The binder covers a patch of helices, strands and loops on a putative ABC transporter ATP-binding protein from Staphylococcus, where aliphatic and aromatic side chains lie among lysines, arginines and asparagines.

Target sequence: MNVAVNAKNVSLKLNNKYIVSNISFEIPKGSITLIKGDNGIGKSVTLKLIAQLIRPTKGKIQTNGRIAYAPDKFPNNLKIKVHTFLETIQNLNNNYDHNWKYYSKSFNLSSFEKDKLNQISKGTLQKINIIQALLSNGEILIFDEPFNGLDKKTESNFISLLKKLSKTKTIILTSHESNIVQSFATHELNLHNGKFKTINTNPKFKAITFLTSKNASISFPQVLAQKIHNQININNNSIKIYIDRNDTNIILNNLIKHNYKILEVKDE

Starting nanobody (VHH) sequence: QVQLVESGGGLVRTGGSLRLSCAASGSISFDAIIKWYRQAPGLQREWIATIRFGLYEYYASSVEGRFTGSRENEETVYLYLNNLEPEDTAVYYCEVRLGFGQPGYWGQGTQVTVSS

In silico complex, binder last:
Amino acid sequence: MNVAVNAKNVSLKLNNKYIVSNISFEIPKGSITLIKGDNGIGKSVTLKLIAQLIRPTKGKIQTNGRIAYAPDKFPNNLKIKVHTFLETIQNLNNNYDHNWKYYSKSFNLSSFEKDKLNQISKGTLQKINIIQALLSNGEILIFDEPFNGLDKKTESNFISLLKKLSKTKTIILTSHESNIVQSFATHELNLHNGKFKTINTNPKFKAITFLTSKNASISFPQVLAQKIHNQININNNSIKIYIDRNDTNIILNNLIKHNYKILEVKDE
Amino acid sequence: QVQLVESGGGLVRTGGSLRLSCAASGSISFDAIIKWYRQAPGLQREWIATIRFGLYEYYASSVEGRFTGSRENEETVYLYLNNLEPEDTAVYYCEVRLGFGQPGYWGQGTQVTVSS
């Protein structure tokens, strides 16, 4: 098995107190791992250990690959324009997936490109924090609370990007909104008990197959229709739709309310 | 290629202070990751600081509050060593990486000796 992170009996002691005590885990390459636990349990410390920014008091941790890191709080004391900052990071890393303009447009930053980092809001700085990590040509992408301060559109775009990147990269993150992350994370490290487990083996979407009364596409209310990623007609009398897993109950309820017969619901 | 020279070590009494410097032959990017290490005789090299100026700074618990990184210009970074103790006696090294995907450059080290 290709392993991105190998931690053996790792402990970190700060101010005569163990913040992290005797944890062991292996993070597979190509996974999306959620580091889970209450505030103050050591989530940020665990990410810093994985990122090789600090060293453990006991045990060993090995991270196999180039690391990109987005900290929980991105400082705003640099008197550098946004575009200059992002261009500099991009130019230091010759093998980037997309240029900085792509990410600026995707995260709705075009109007802030000429502003200095010390002159923009915390929410805008969070976008820049994420982008600087994406531009760092990492094989292992580490995000500490990356959803904090993001508007919903940017959050959705970022989640879609993480799913795409996970095909070739390893992603490790924390989030206080764990339900959203659990819908697409493949693995979980629970810091309360030190257990590492698989939570999603293959799910990108939920596929729902149902019968119709005739060979025609169905209509949903507009708010529900925008949740359907793809629709396939099968055998003239049945339709298969692909949706985000979080929308399953809403879509199923609508189908059942309109007397469609559900044939199959599965992860795909 | 960037070449690094550490300097500023020396002999100092307990409670004293030193300023170590790490001077590069070329420009050090604002995005550079600076790590400081030390090695006492007969011991393994110990990490003591990771600094990405303007972004984040992390210190080993043994030196936190006493040691501080600083940057004067694009060619030189400093490590201020305050309230030194005999246990701080070591050869001090800087490592500069211009980015996570870039090779690290090391200096030859500078000796710090703290007397009782």

Residues are numbered sequentially along each chain, not by an antibody scheme. Every structure and binding outcome here was computed, and nothing was measured. A script chose the substitutions, and each candidate was built on and compared with the baseline, the best design up to that point.

## Candidate 1: L55I

L55I, in CDR2, was predicted to bind far more tightly and became the baseline. The starting nanobody could not be placed reliably on the target, whereas I55 settled against the target loop residues F74 and P75. Both side chains are hydrophobic and equal in size, so the gain may reflect isoleucine's beta-branched shape.

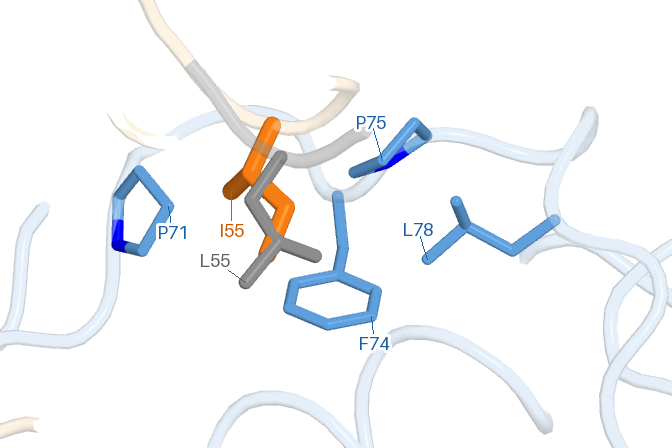
L55I near target P71, F74, P75 and L78, with the old side chain gray, the new one orange and target residues blue. These views use one predicted model apiece and draw its polar contacts as dashes; only those that persist from model to model count as bonds in the text.

## Candidate 2: Y56W

Y56W, in CDR2, had a large negative predicted effect and was dropped. Y56 had rested on target L53 and Y69, but with tryptophan no dependable binding mode emerged. The larger indole may not have fitted the space available to tyrosine.

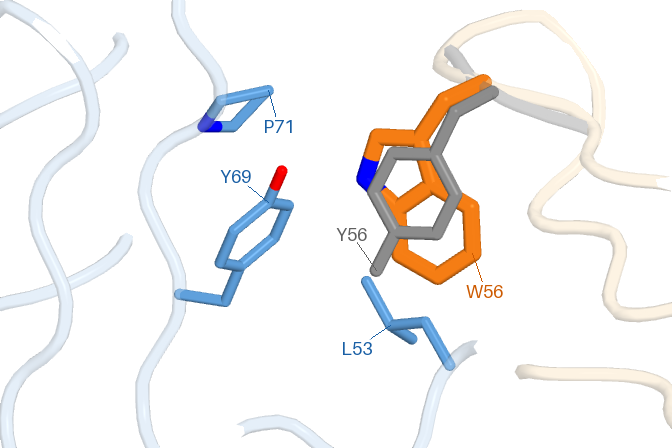
Y56W beside target L53, Y69 and P71.

## Candidate 3: I55G+E57D

The CDR2 pair I55G+E57D was expected to give a much weaker binder and was not kept. I55 had covered target F74 and P75, E57 had no consistent partner, and the candidate's placement was uncertain. Glycine removes a hydrophobic side chain and loosens the backbone, making it the likelier cause, although neither substitution was tried alone.

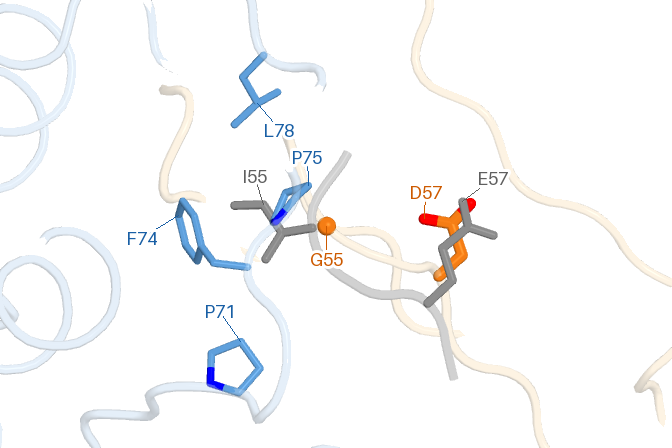
I55G+E57D laid onto the baseline pose, with target P71, F74, P75 and L78.

## Candidate 4: F30Y+G101F

With F30Y in CDR1 and G101F in CDR3, predicted binding was greatly reduced, so the baseline stayed. F30 had lain against target I80, F85 and T88, while G101 grazed target R66, N93 and S136. The candidate had no well-defined complex. Either a hydroxyl on a mostly nonpolar patch or a bulky ring in place of glycine could have been responsible.

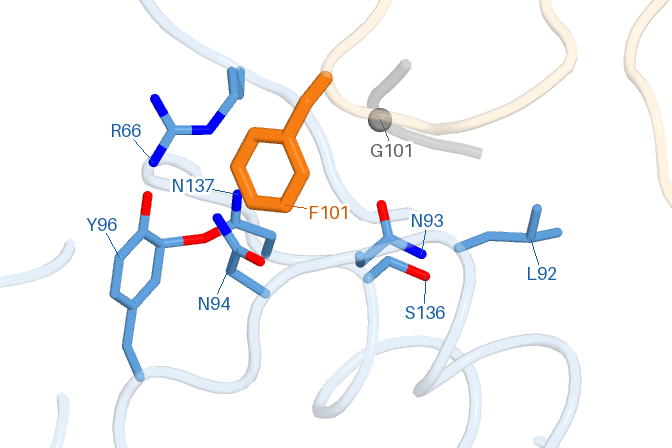
G101F laid onto the baseline pose, among target residues including R66, L92, N93 and S136.

## Candidate 5: Y58F

Y58F, in CDR2, was predicted to bind more weakly and was set aside. Both rings lay against target K48, L53 and I54, so the contacts do not explain the loss. The only chemical difference is the hydroxyl, which apparently contributed something beyond packing.

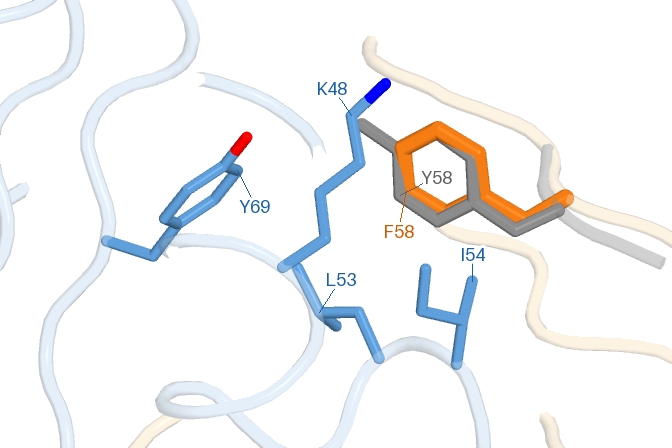
Y58F with target K48, L53, I54 and Y69.

## Candidate 6: Y58H+F100W

Y58H+F100W was predicted to be strongly deleterious and was discarded. Y58 had contacted target K48, L53 and I54, and F100 in CDR3 had met the target strand residues I67 and Y69. Afterwards the nanobody could not be positioned reliably. Histidine offers less hydrophobic surface and tryptophan needs more room, and either might have hurt.

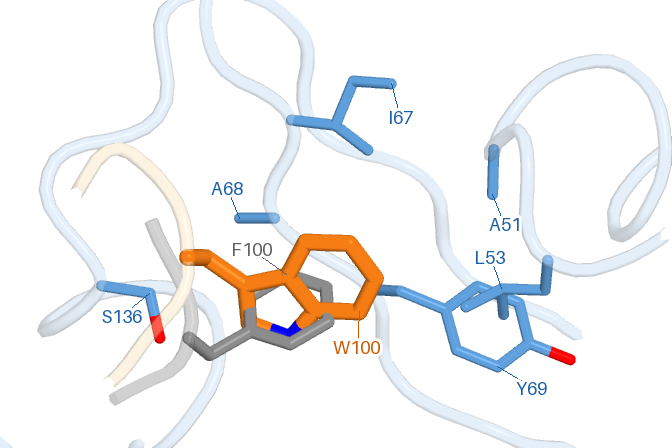
F100W laid onto the baseline pose, near target A51, L53, I67 and Y69.

## Candidate 7: Y58W+F100I

Y58W+F100I was expected to be a far weaker binder, leaving the baseline in place. No convincing arrangement replaced the contacts of Y58 with target K48, L53 and I54, or of F100 with target I67 and Y69. This time position 58 grew and position 100 shrank. The original ring shapes may matter, but paired changes cannot show which matters more.

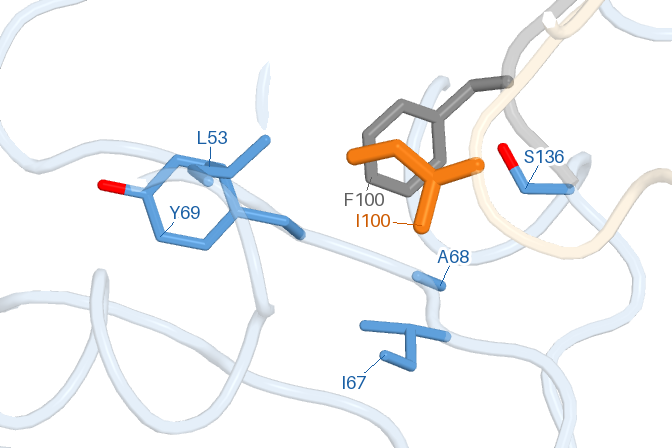
F100I near target L53, I67, A68, Y69 and S136.

## Candidate 8: F30D

F30D, in CDR1, sharply reduced predicted binding and was rejected. Without the ring that had sat on target I80, F85 and T88, the complex became uncertain. Aspartate is short, charged and costly to remove from water, which probably suited this largely hydrophobic patch poorly.

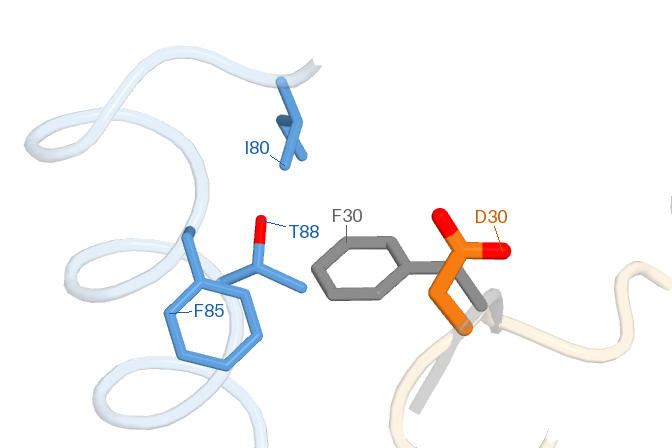
F30D laid onto the baseline pose, beside target I80, F85 and T88.

## Candidate 9: Q102A

Q102A, in CDR3, was predicted to be roughly neutral, and the baseline kept its glutamine. Q102 had formed a hydrogen bond to the backbone of target L92, whereas alanine only brushed target N93. That bond seems to have been worth little, as often happens when water can satisfy the same groups.

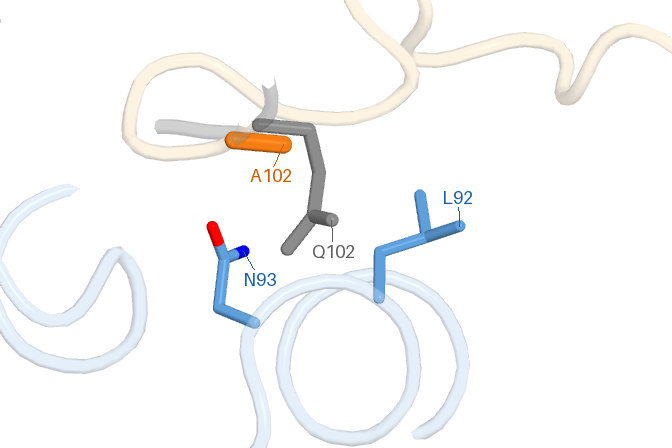
Q102A next to target L92 and N93.

## Candidate 10: R52N+Q102V

R52N+Q102V had a strongly negative predicted effect and was not carried forward. R52 in CDR2 had been hydrogen-bonded to target Q132, and Q102 to the backbone of target L92, but the candidate found no clear binding mode. Since alanine was tolerated at 102, suspicion falls on the shortened side chain at 52, though branched valine could also have disturbed CDR3.

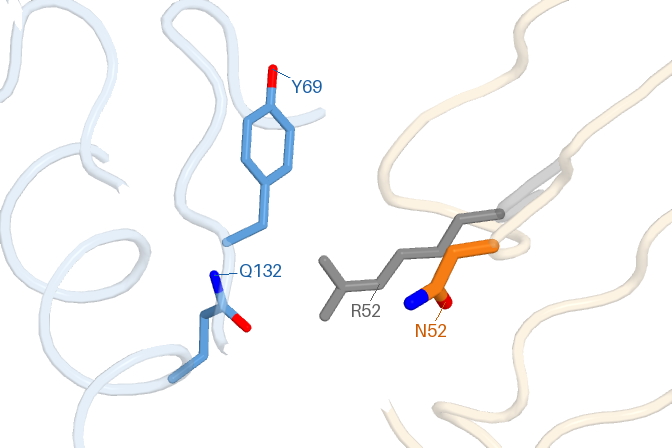
R52N with target Y69 and Q132.

## Candidate 11: R52Y+Q102R

R52Y+Q102R was predicted to bind more tightly and became the new baseline. Y52 packed against target L53 and Y69 in place of arginine's hydrogen bond to target Q132. R102 leaned on target L92, where glutamine had bonded to the backbone.

The nanobody also shifted. Its Y56 left target L53 and Y69 and formed a hydrogen bond to the backbone of target K73. Binder F53 gained contact with target F74 and P75, while binder I55 lost target F74. The benefit may have come from this broader rearrangement of CDR2, and it cannot be assigned to either substitution alone.

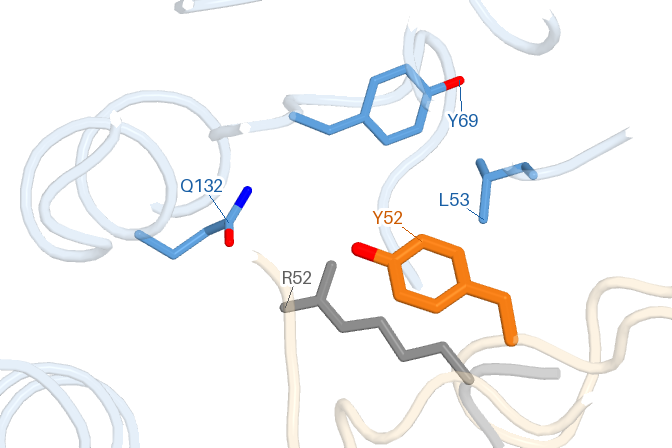
R52Y with target L53, Y69 and Q132.

## Candidate 12: Y52N+F53L

Y52N+F53L, both in CDR2, was predicted to bind far more weakly and was dropped. Y52 had covered target L53 and Y69, and binder F53 had covered target F74 and P75. With both rings gone, no reliable placement remained, perhaps because the smaller replacements could not span those hydrophobic surfaces.

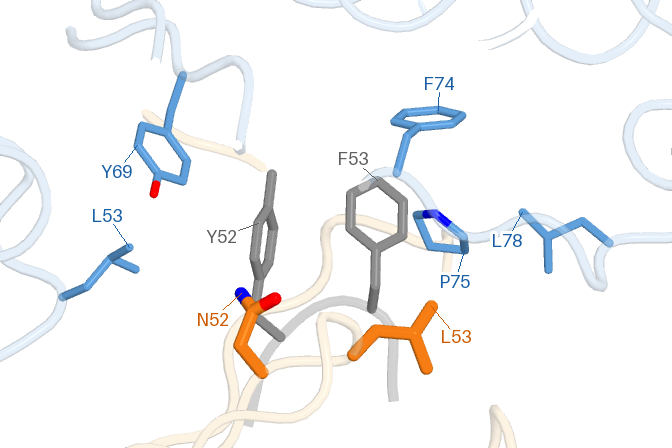
Y52N+F53L among target L53, Y69, F74, P75 and L78.

## Candidate 13: Y52I+Y56S

Y52I+Y56S was predicted to be highly deleterious, so both CDR2 tyrosines stayed. Y52 had met target L53 and Y69, while Y56 had rested on target P75 and bonded to the backbone of target K73. The candidate's orientation was unresolved. Isoleucine lacks a flat ring and serine's hydroxyl has much less reach, so either loss could explain the result.

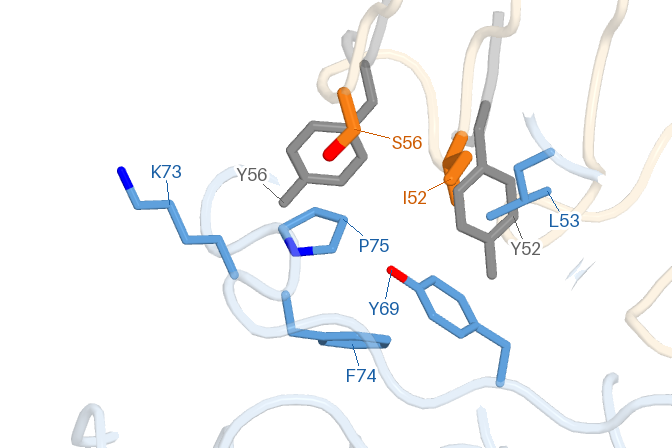
Y52I+Y56S with target L53, Y69, K73, F74 and P75.

## Candidate 14: F30M+L98S

F30M+L98S improved predicted binding, and both substitutions entered the baseline. In CDR1, F30 had contacted target I80 and F85, and M30 retained only F85. Position 98 in CDR3 had no consistent target contact before or after, so the contacts do not account for the gain. Flexible methionine may have fitted more easily, or serine may have suited the loop better.

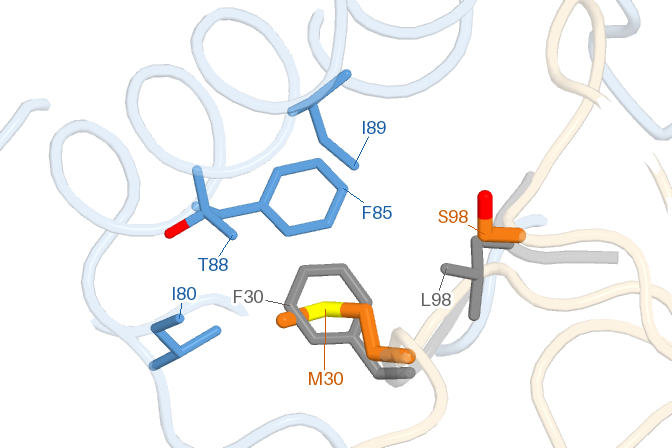
F30M+L98S, with target I80, F85, T88 and I89.

## Candidate 15: D31S+G101V

D31S+G101V was expected to be a much weaker binder and was discarded. D31 in CDR1 had lain against target I89, and G101 in CDR3 had skimmed target R66 and I67. The new complex was poorly defined. As in candidate 4, adding a side chain at 101 may have crowded the interface or strained the loop, but both candidates carried a second substitution.

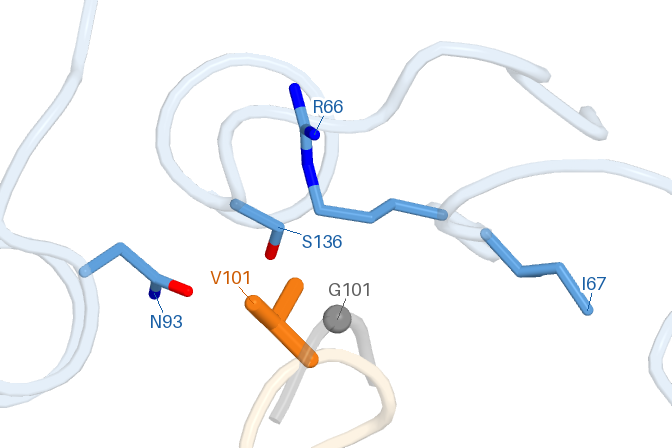
G101V near target R66, I67, N93 and S136.

## Candidate 16: A32G

The predicted effect of A32G, in CDR1, was large and negative, and alanine was retained. A32 had no lasting contact with the target, yet glycine left the nanobody without a dependable position. Direct contacts cannot explain this. The methyl group may help hold CDR1 in shape.

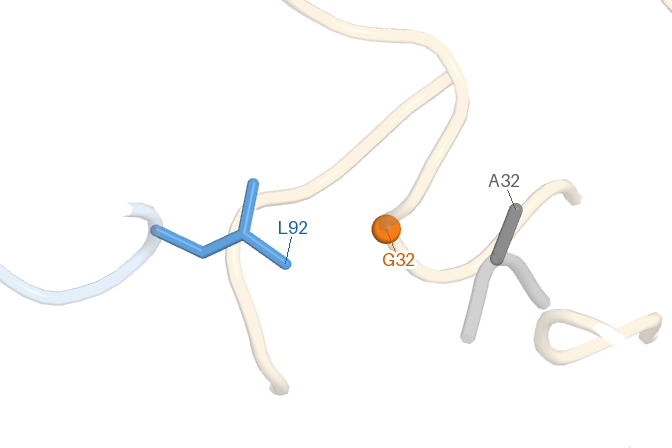
A32G with target L92.

## Candidate 17: A32G+G54A

A32G+G54A, spanning CDR1 and CDR2, was predicted to bind far more weakly and was not adopted. Neither position touched the target consistently before or after, but binder I33 lost its contact with target L53. This fits an indirect effect on CDR1. Because A32G was already strongly unfavorable alone, the result says little about G54A.

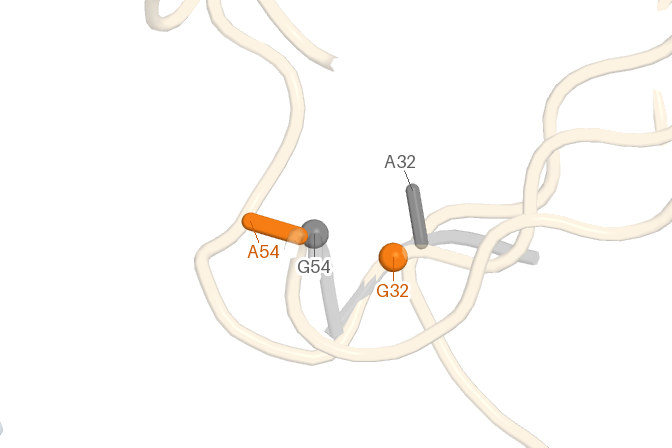
A32G+G54A, with no target residue close enough to be drawn.

## The final design and what the target favors

The best design was candidate 14, which carried F30M+R52Y+L55I+L98S+Q102R relative to the start. It was predicted to bind far more tightly than the starting nanobody, with moderate confidence in the modelled interface.

Final sequence: QVQLVESGGGLVRTGGSLRLSCAASGSISMDAIIKWYRQAPGLQREWIATIYFGIYEYYASSVEGRFTGSRENEETVYLYLNNLEPEDTAVYYCEVRSGFGRPGYWGQGTQVTVSS

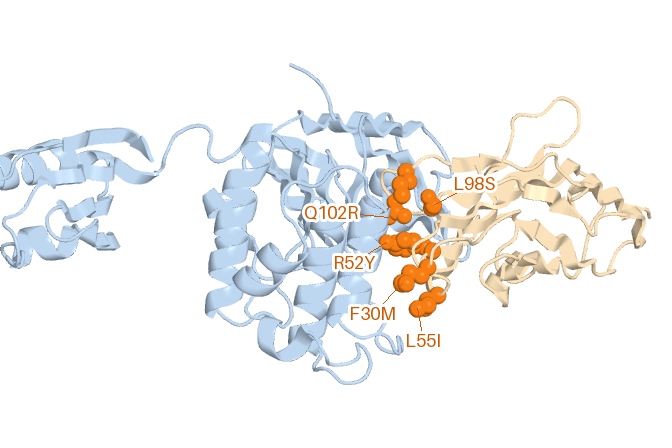
The final complex, with the target pale blue, the binder pale orange and side chains that differ from the start as orange spheres.

The predictions favored a largely aromatic binding face. Binder I33, T50, Y52, Y58 and F100 gathered around target L53, with Y52 and F100 also meeting target Y69. Binder F53, I55 and Y56 covered target P75, and F53 extended to target F74 and F85. Binder M30, D31 and R102 lay against the target's helical residues F85, I89 and L92, respectively, while framework W47 met target I54 and R55. Hydrogen bonds ran from binder K35, T50, Y56 and E64 to the target backbone at Q52, L53, K73 and N15, respectively.

On the binder, single substitutions gave the clearest predicted preferences: isoleucine over leucine at 55, tyrosine over tryptophan at 56, tyrosine over phenylalanine at 58, alanine over glycine at 32, and a hydrophobic residue over aspartate at 30. Position 102 looked more tolerant. Paired substitutions suggested, less firmly, keeping tyrosine at 52, phenylalanine at 53 and 100, and glycine at 101. Overall, the predictions favor closely fitted hydrophobic side chains on well-supported loops, and argue against enlarging the contact rings, replacing them with short polar residues, or introducing glycine just because a position makes no contact.